# Tuning a nanobody against a putative pre-16S rRNA nuclease

The target is the putative pre-16S rRNA nuclease from Candidatus Amesbacteria.

Target sequence: MNYLGIDYGLKKTGLAIADGPLAEPLAIVDTDTVLTYLTHIIEKLGIDELVIGQPEGEIAPQVRKFADEKLTALRLPVHVVDETLSSADARRALLHTTQSRRKAGEHAVAAALILQSWLDSDRRKL

Starting nanobody, numbered sequentially rather than by an antibody scheme: QVQLQESGGGLVQPGGSLRLSCAASGFTFSDYDMSWVRQAPGEGREWVSDIDAETGSTFYADSVKGRFTIARDNVKNTLYLLMDSLKSDDTAVYYCARDDVDENGTRDVNAHWGQGTQVTVSS

Here is the predicted structure of the unmutated complex.
Amino acid sequence: MNYLGIDYGLKKTGLAIADGPLAEPLAIVDTDTVLTYLTHIIEKLGIDELVIGQPEGEIAPQVRKFADEKLTALRLPVHVVDETLSSADARRALLHTTQSRRKAGEHAVAAALILQSWLDSDRRKL
Amino acid sequence: QVQLQESGGGLVQPGGSLRLSCAASGFTFSDYDMSWVRQAPGEGREWVSDIDAETGSTFYADSVKGRFTIARDNVKNTLYLLMDSLKSDDTAVYYCARDDVDENGTRDVNAHWGQGTQVTVSS
Repeated sequence: MNYLGIDYGLKKTGLAIADGPLAEPLAIVDTDTVLTYLTHIIEKLGIDELVIGQPEGEIAPQVRKFADEKLTALRLPVHVVDETLSSADARRALLHTTQSRRKAGEHAVAAALILQSWLDSDRRKL
Repeated sequence: QVQLQESGGGLVQPGGSLRLSCAASGFTFSDYDMSWVRQAPGEGREWVSDIDAETGSTFYADSVKGRFTIARDNVKNTLYLLMDSLKSDDTAVYYCARDDVDENGTRDVNAHWGQGTQVTVSS
């Protein structure tokens, strides 16, 4: 079972993959091309299910719209993970180790954390 | 100093064919996966095809599968897109593109691309 994790951003979107219990960062893509890139990568990598983070704050409506209108058109199960303060604390601790590198890969690492959180939950049993 | 220069676009009738070229310089061409991406007027960018550097495996968007062929020449450092059975929906600016890959293997998809070449399919 292959899962793709998604950290949607206004300009850049991060992607992560898991074919077992461990999520790994995969890619960063320009958000204006993300949907067509997703159709390609779903076929190329044999993705079975999608996992997207639902952040808090000003971007939240746009993420919800993207998931509801665009991701559902891909005809795969879409799982939404609520990004909470506890997730933010773990993310903050992980991202402080290399300040300059964090900017380059931040969205892909975030996607991996989102996907890992979902993999570790009981919800994926459904 | 990654440089990508597309050429070979033009005006063609429906059902016609074109061959696009992309001359690459400033990097070891044979080490990198390469892609074609297109942008139609008023639309977002659309991934079209890619070719894996290591295996030579080719992949296509459903909209072009069976009509387009991606190829590379690692001696000439040139990427090609052979387009057959062209339709009005294929009208777009076509870009060749290369990813960046960091030390952890994470890709920055289409980090480099050229100025593009216009393809117009019209009767």

Every structure and effect described here comes from computational prediction, not from measurement.

## Round 1: R107→L

The nanobody's R107, in CDR3, forms backbone hydrogen bonds with target strand residues L26 and I28 and rests against A27 between them. Leucine here is predicted to diminish binding sharply, leaving no reliable docked arrangement. Since leucine can form the same backbone bonds, the contacts do not explain the loss.

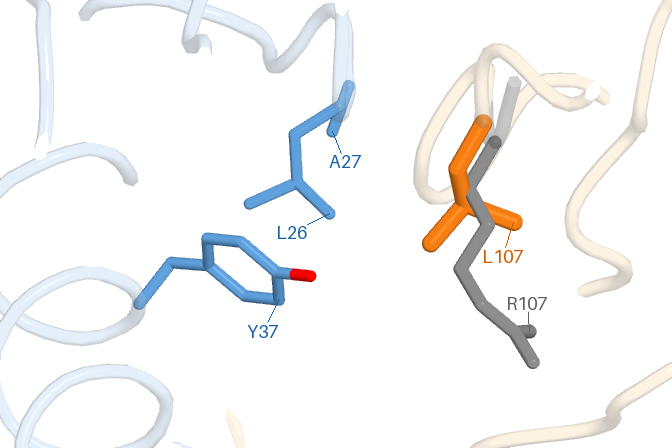
R107→L beside target L26, A27 and Y37, with the old side chain in gray, the new one in orange and target residues in blue. Throughout, dashed lines are the polar contacts of just the one model drawn; a bond that most other predictions lack is treated as absent in the text.

## Round 2: D50→Q

In CDR2, D50 hydrogen-bonds to H40 and forms a salt bridge with K44, both on a target helix. The mutation to glutamine is predicted to boost binding and becomes the running best.

Q50 hydrogen-bonds to both residues and also packs against target H40, while the nanobody's R45 gains packing with target D32. Glutamine's extra reach may more than repay the lost charge.

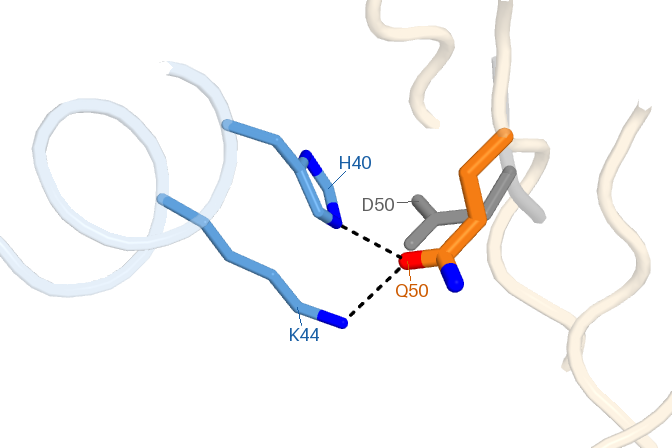
D50→Q with target H40 and K44.

## Round 3: V109→T

V109 in CDR3 pairs its backbone with target I28 and nestles against target I28, V29 and Y37. Threonine greatly diminishes predicted binding, and the complex becomes uncertain. The two side chains are similar in shape, so the likely cost is placing a hydroxyl in a largely nonpolar spot.

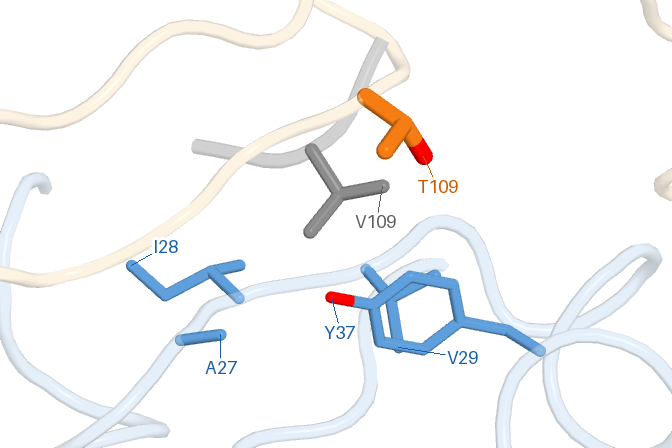
V109→T overlaid on the earlier pose, near target A27, I28, V29 and Y37.

## Round 4: D99→I

D99, early in CDR3, has no consistent contact with the target. Isoleucine is predicted to diminish binding severely, with no clear placement of the nanobody. No lost contact accounts for this, though a bulky hydrophobic residue might alter the loop's shape.

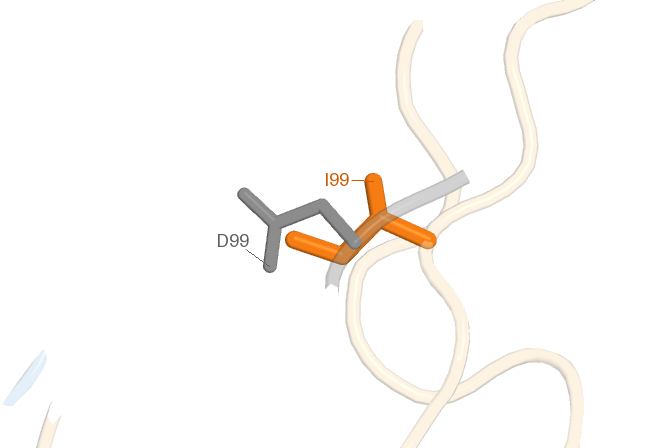
D99→I, with no target residue close enough to draw.

## Round 5: Q50→L

The nanobody's Q50 hydrogen-bonds to target H40 and K44 and leans on the histidine. With leucine, predicted binding is much diminished and the docking is unresolved. Leucine has comparable bulk but no polar group, which suggests that packing alone is not enough here.

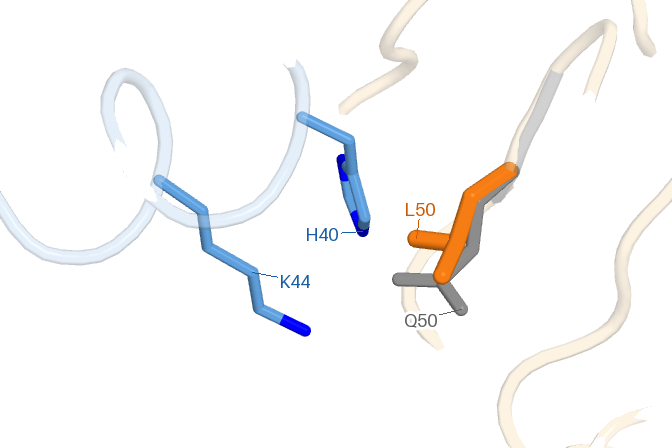
Q50→L overlaid on the earlier pose, beside target H40 and K44.

## Round 6: D33→E/Q50→H/V109→L

In the running best, CDR1's D33 forms a salt bridge with target K44, Q50 bonds to target H40 and K44, and V109 touches target I28, V29 and Y37. Together the mutations are predicted to diminish binding heavily. No dependable complex emerges; larger side chains may crowd the interface, but the blame cannot be assigned to any one.

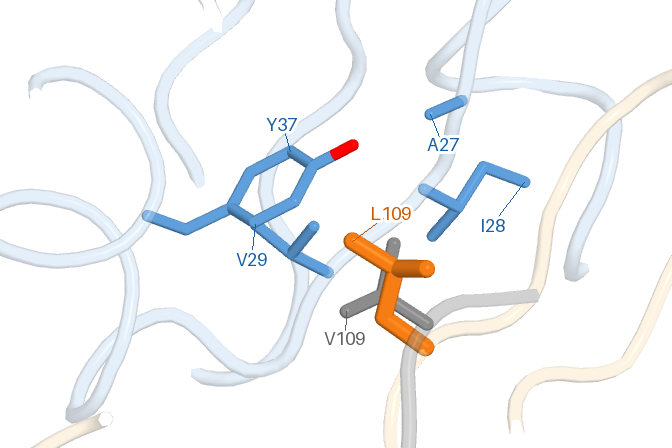
V109→L among target A27, I28, V29 and Y37.

## Round 7: Q50→H/F59→K

Both CDR2 residues meet target H40 and K44, Q50 with hydrogen bonds and F59 by packing. A large drop in predicted binding follows, without a trustworthy structure. Lysine could be repelled by target K44, and histidine may not reproduce glutamine's bonding geometry, but the effects are not separated.

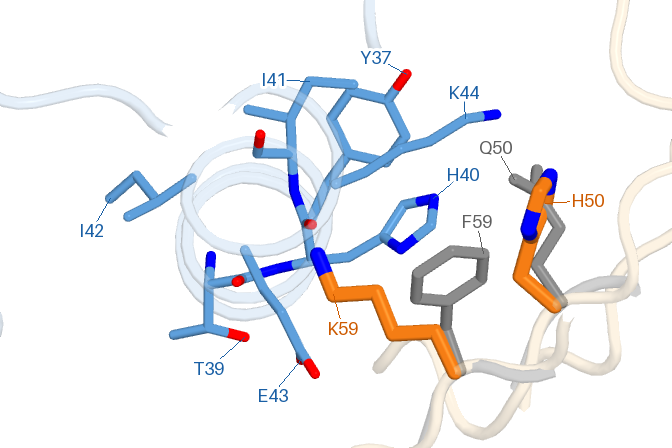
Q50→H/F59→K overlaid on the earlier pose, along the target helix bearing Y37, H40, E43 and K44.

## Round 8: F59→L

This time the nanobody's F59, which lies against target H40 and K44, changes alone. Leucine is predicted to diminish binding strongly, and the nanobody finds no settled position. Being hydrophobic seems insufficient: a broad, flat ring may fit better against the histidine and the lysine's carbon chain.

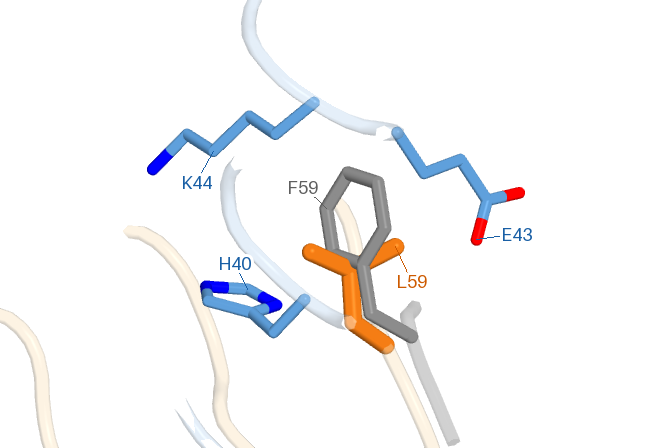
F59→L beside target H40, E43 and K44.

## Round 9: F59→Y/T106→P/R107→T

F59 covers target H40 and K44, while T106 and R107 in CDR3 touch target A27, and R107 pairs with the target strand. The trio leaves predicted binding greatly diminished and the arrangement in doubt. Proline might distort the pairing, or tyrosine's hydroxyl might fit poorly; none of the three is tested alone.

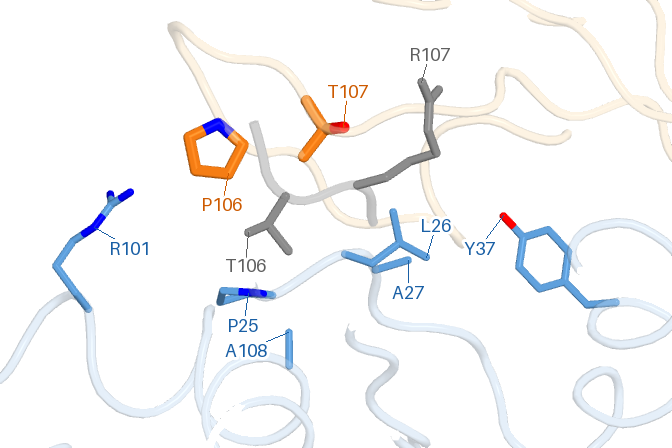
T106→P/R107→T overlaid on the earlier pose, near target P25, L26, A27 and A108.

## Round 10: T106→I

The nanobody's T106 touches only target A27. Isoleucine brings a predicted boost in binding and joins Q50 in the running best.

I106 keeps that contact and also reaches target P25 and A108. All three are nonpolar, so trading a hydroxyl for more hydrocarbon probably covers this patch better.

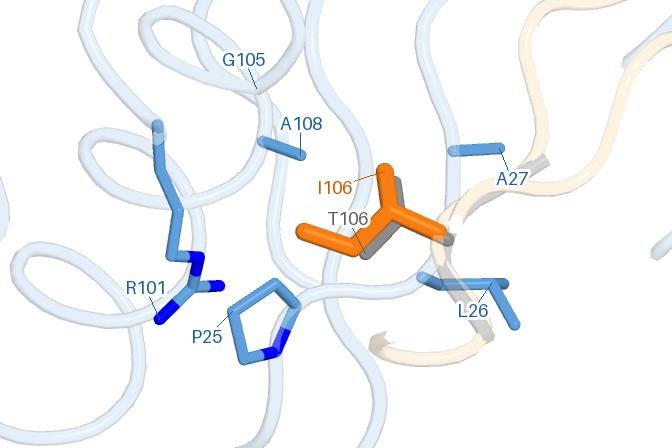
T106→I with nearby target residues, including P25, A27 and A108.

## Round 11: R107→G

The nanobody's R107 still lies on target A27, backbone-bonded to target L26 and I28. Removing its side chain is predicted to diminish binding drastically, with no convincing bound structure. Glycine's flexibility may make the strand pairing harder to hold.

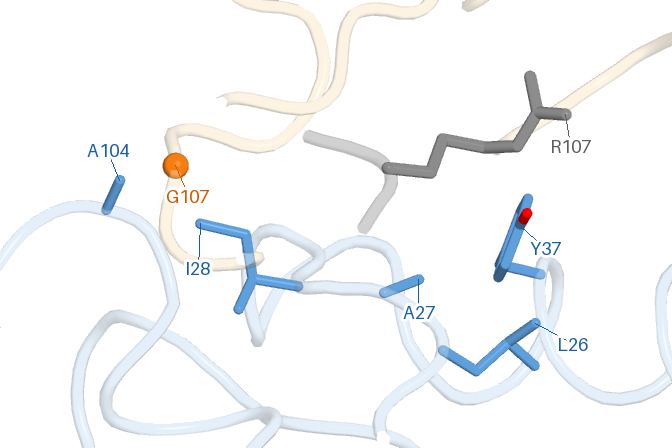
R107→G overlaid on the earlier pose, near target L26, A27, I28 and Y37.

## Round 12: R107→L/N110→F

R107 pairs with the target strand, while N110, also in CDR3, has no lasting target contact. The double mutation is predicted to boost binding, and both changes enter the running best.

L107 preserves the backbone bonds to target L26 and I28 and the contact with A27. F110 now packs against target T33 and Y37, although the nanobody's R45 loses its packing with target D32. The new ring plausibly helps, given that R107→L fared badly in round 1. However, N110→F is never tested alone, and the nanobody has since acquired Q50 and I106.

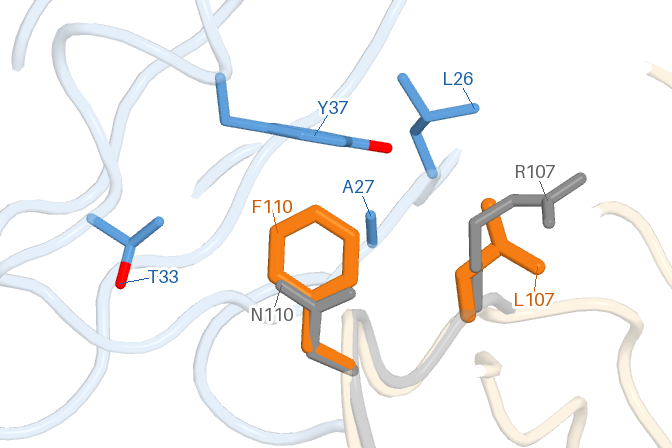
R107→L/N110→F with target L26, A27, T33 and Y37.

## Round 13: F59→S/N104→Y/V109→W

F59 rests on target H40 and K44, CDR3's N104 has no regular partner, and V109 sits against target I28, V29 and Y37. Predicted binding diminishes steeply, and no credible docking remains. Losing the ring at 59 or overfilling the space at 109 could each be responsible, and the role of 104 is unknown.

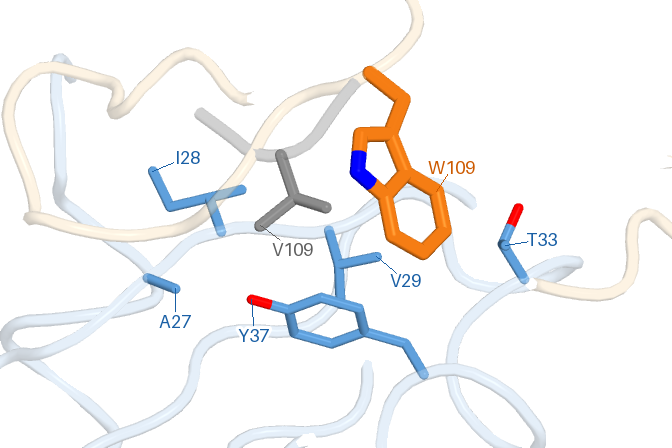
V109→W overlaid on the earlier pose, among target A27, I28, V29, T33 and Y37.

## Round 14: V109→F

The nanobody's V109 sits where target strand residues I28 and V29 meet helix residue Y37. Phenylalanine is expected to diminish binding substantially, leaving the complex poorly defined. The ring is probably too large. Together with round 3, this suggests a site that needs something both small and nonpolar.

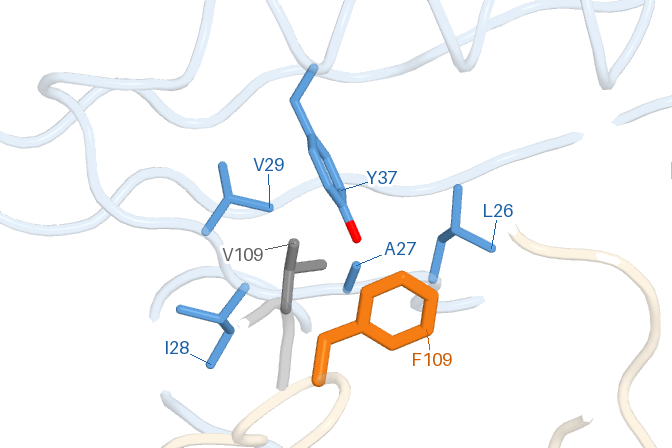
V109→F beside target L26, A27, I28, V29 and Y37.

## Round 15: A53→G/E54→K/D99→T

A53 and E54 in CDR2 and D99 in CDR3 all lack stable target contacts. Changing them together boosts predicted binding, and this version becomes the running best.

The new residues make no steady contacts either, but the interface shifts. Framework R45 gains packing and a backbone hydrogen bond with target D32, and framework W47 meets target Y37. The nanobody's D33 and Q50 lose their bonds to target K44, and its D108 loses a salt bridge to target K12. The benefit may be indirect, through loop shape or overall charge, and no single mutation can claim it.

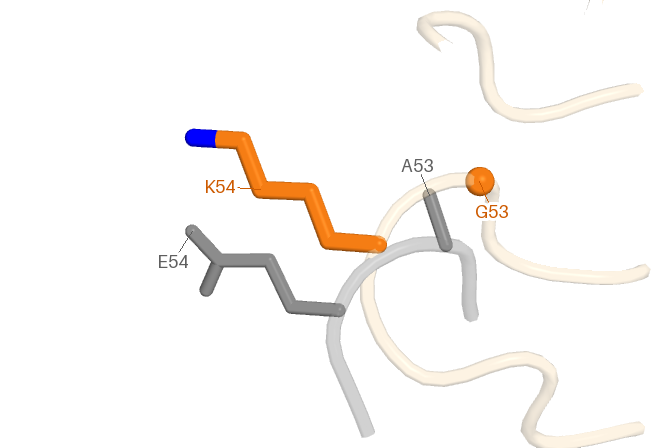
A53→G/E54→K, with no target residue close enough to draw.

## Round 16: D52→W/D108→W

D52 in CDR2 now forms a salt bridge with target K44, while D108 in CDR3 only grazes target K12 and I28. Two tryptophans are predicted to diminish binding markedly, and the nanobody cannot be placed with confidence. The lost charge pair, the added bulk or both may be responsible.

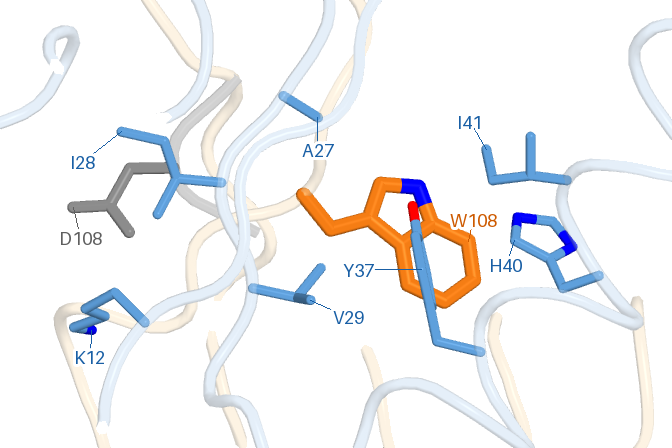
D108→W overlaid on the earlier pose, near target K12, I28, Y37 and H40.

## What the predictions favor

The best design comes from round 15 and carries D50→Q/A53→G/E54→K/D99→T/T106→I/R107→L/N110→F. It is predicted to bind far better than the start, with a confidently modelled interface.

Final sequence: QVQLQESGGGLVQPGGSLRLSCAASGFTFSDYDMSWVRQAPGEGREWVSQIDGKTGSTFYADSVKGRFTIARDNVKNTLYLLMDSLKSDDTAVYYCARTDVDENGILDVFAHWGQGTQVTVSS

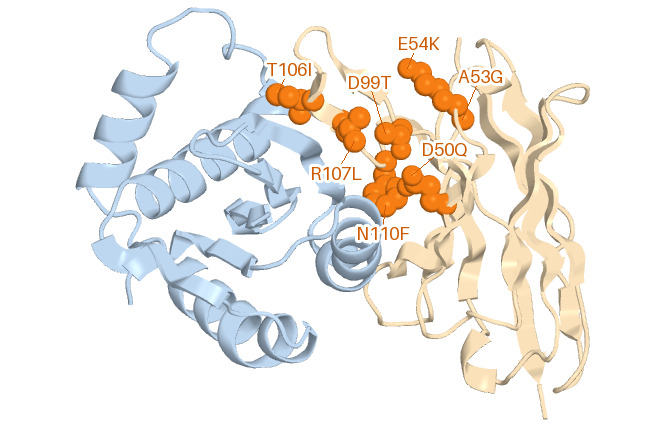
The whole final complex, with the target in pale blue, the nanobody in pale orange and side chains that differ from the start as orange spheres.

The predictions favor a CDR3 that pairs its backbone with target L26 and I28 through positions 107 and 109, surrounded by nonpolar packing. Isoleucine at 106 covers target P25, A27 and A108. Valine at 109 fits against target V29 and Y37, and phenylalanine at 110 ends up on target V29 and T33. Position 107 depends on context: arginine supports the pairing, while leucine does so only in the later design with F110.

Along the target helix, they favor glutamine at 50 and phenylalanine at 59 against target H40, with framework E46 and W47 on target T36. Salt bridges complete the modelled interface, joining R45 to target D30 and D32, D52 to target K44, K65 to target E43, and E103 to target R102.

The changes to avoid, by these predictions, are a polar or bulky residue at 109, glycine at 107, leucine at 50 or 59, and isoleucine at 99, even though that position has no steady contact with the target.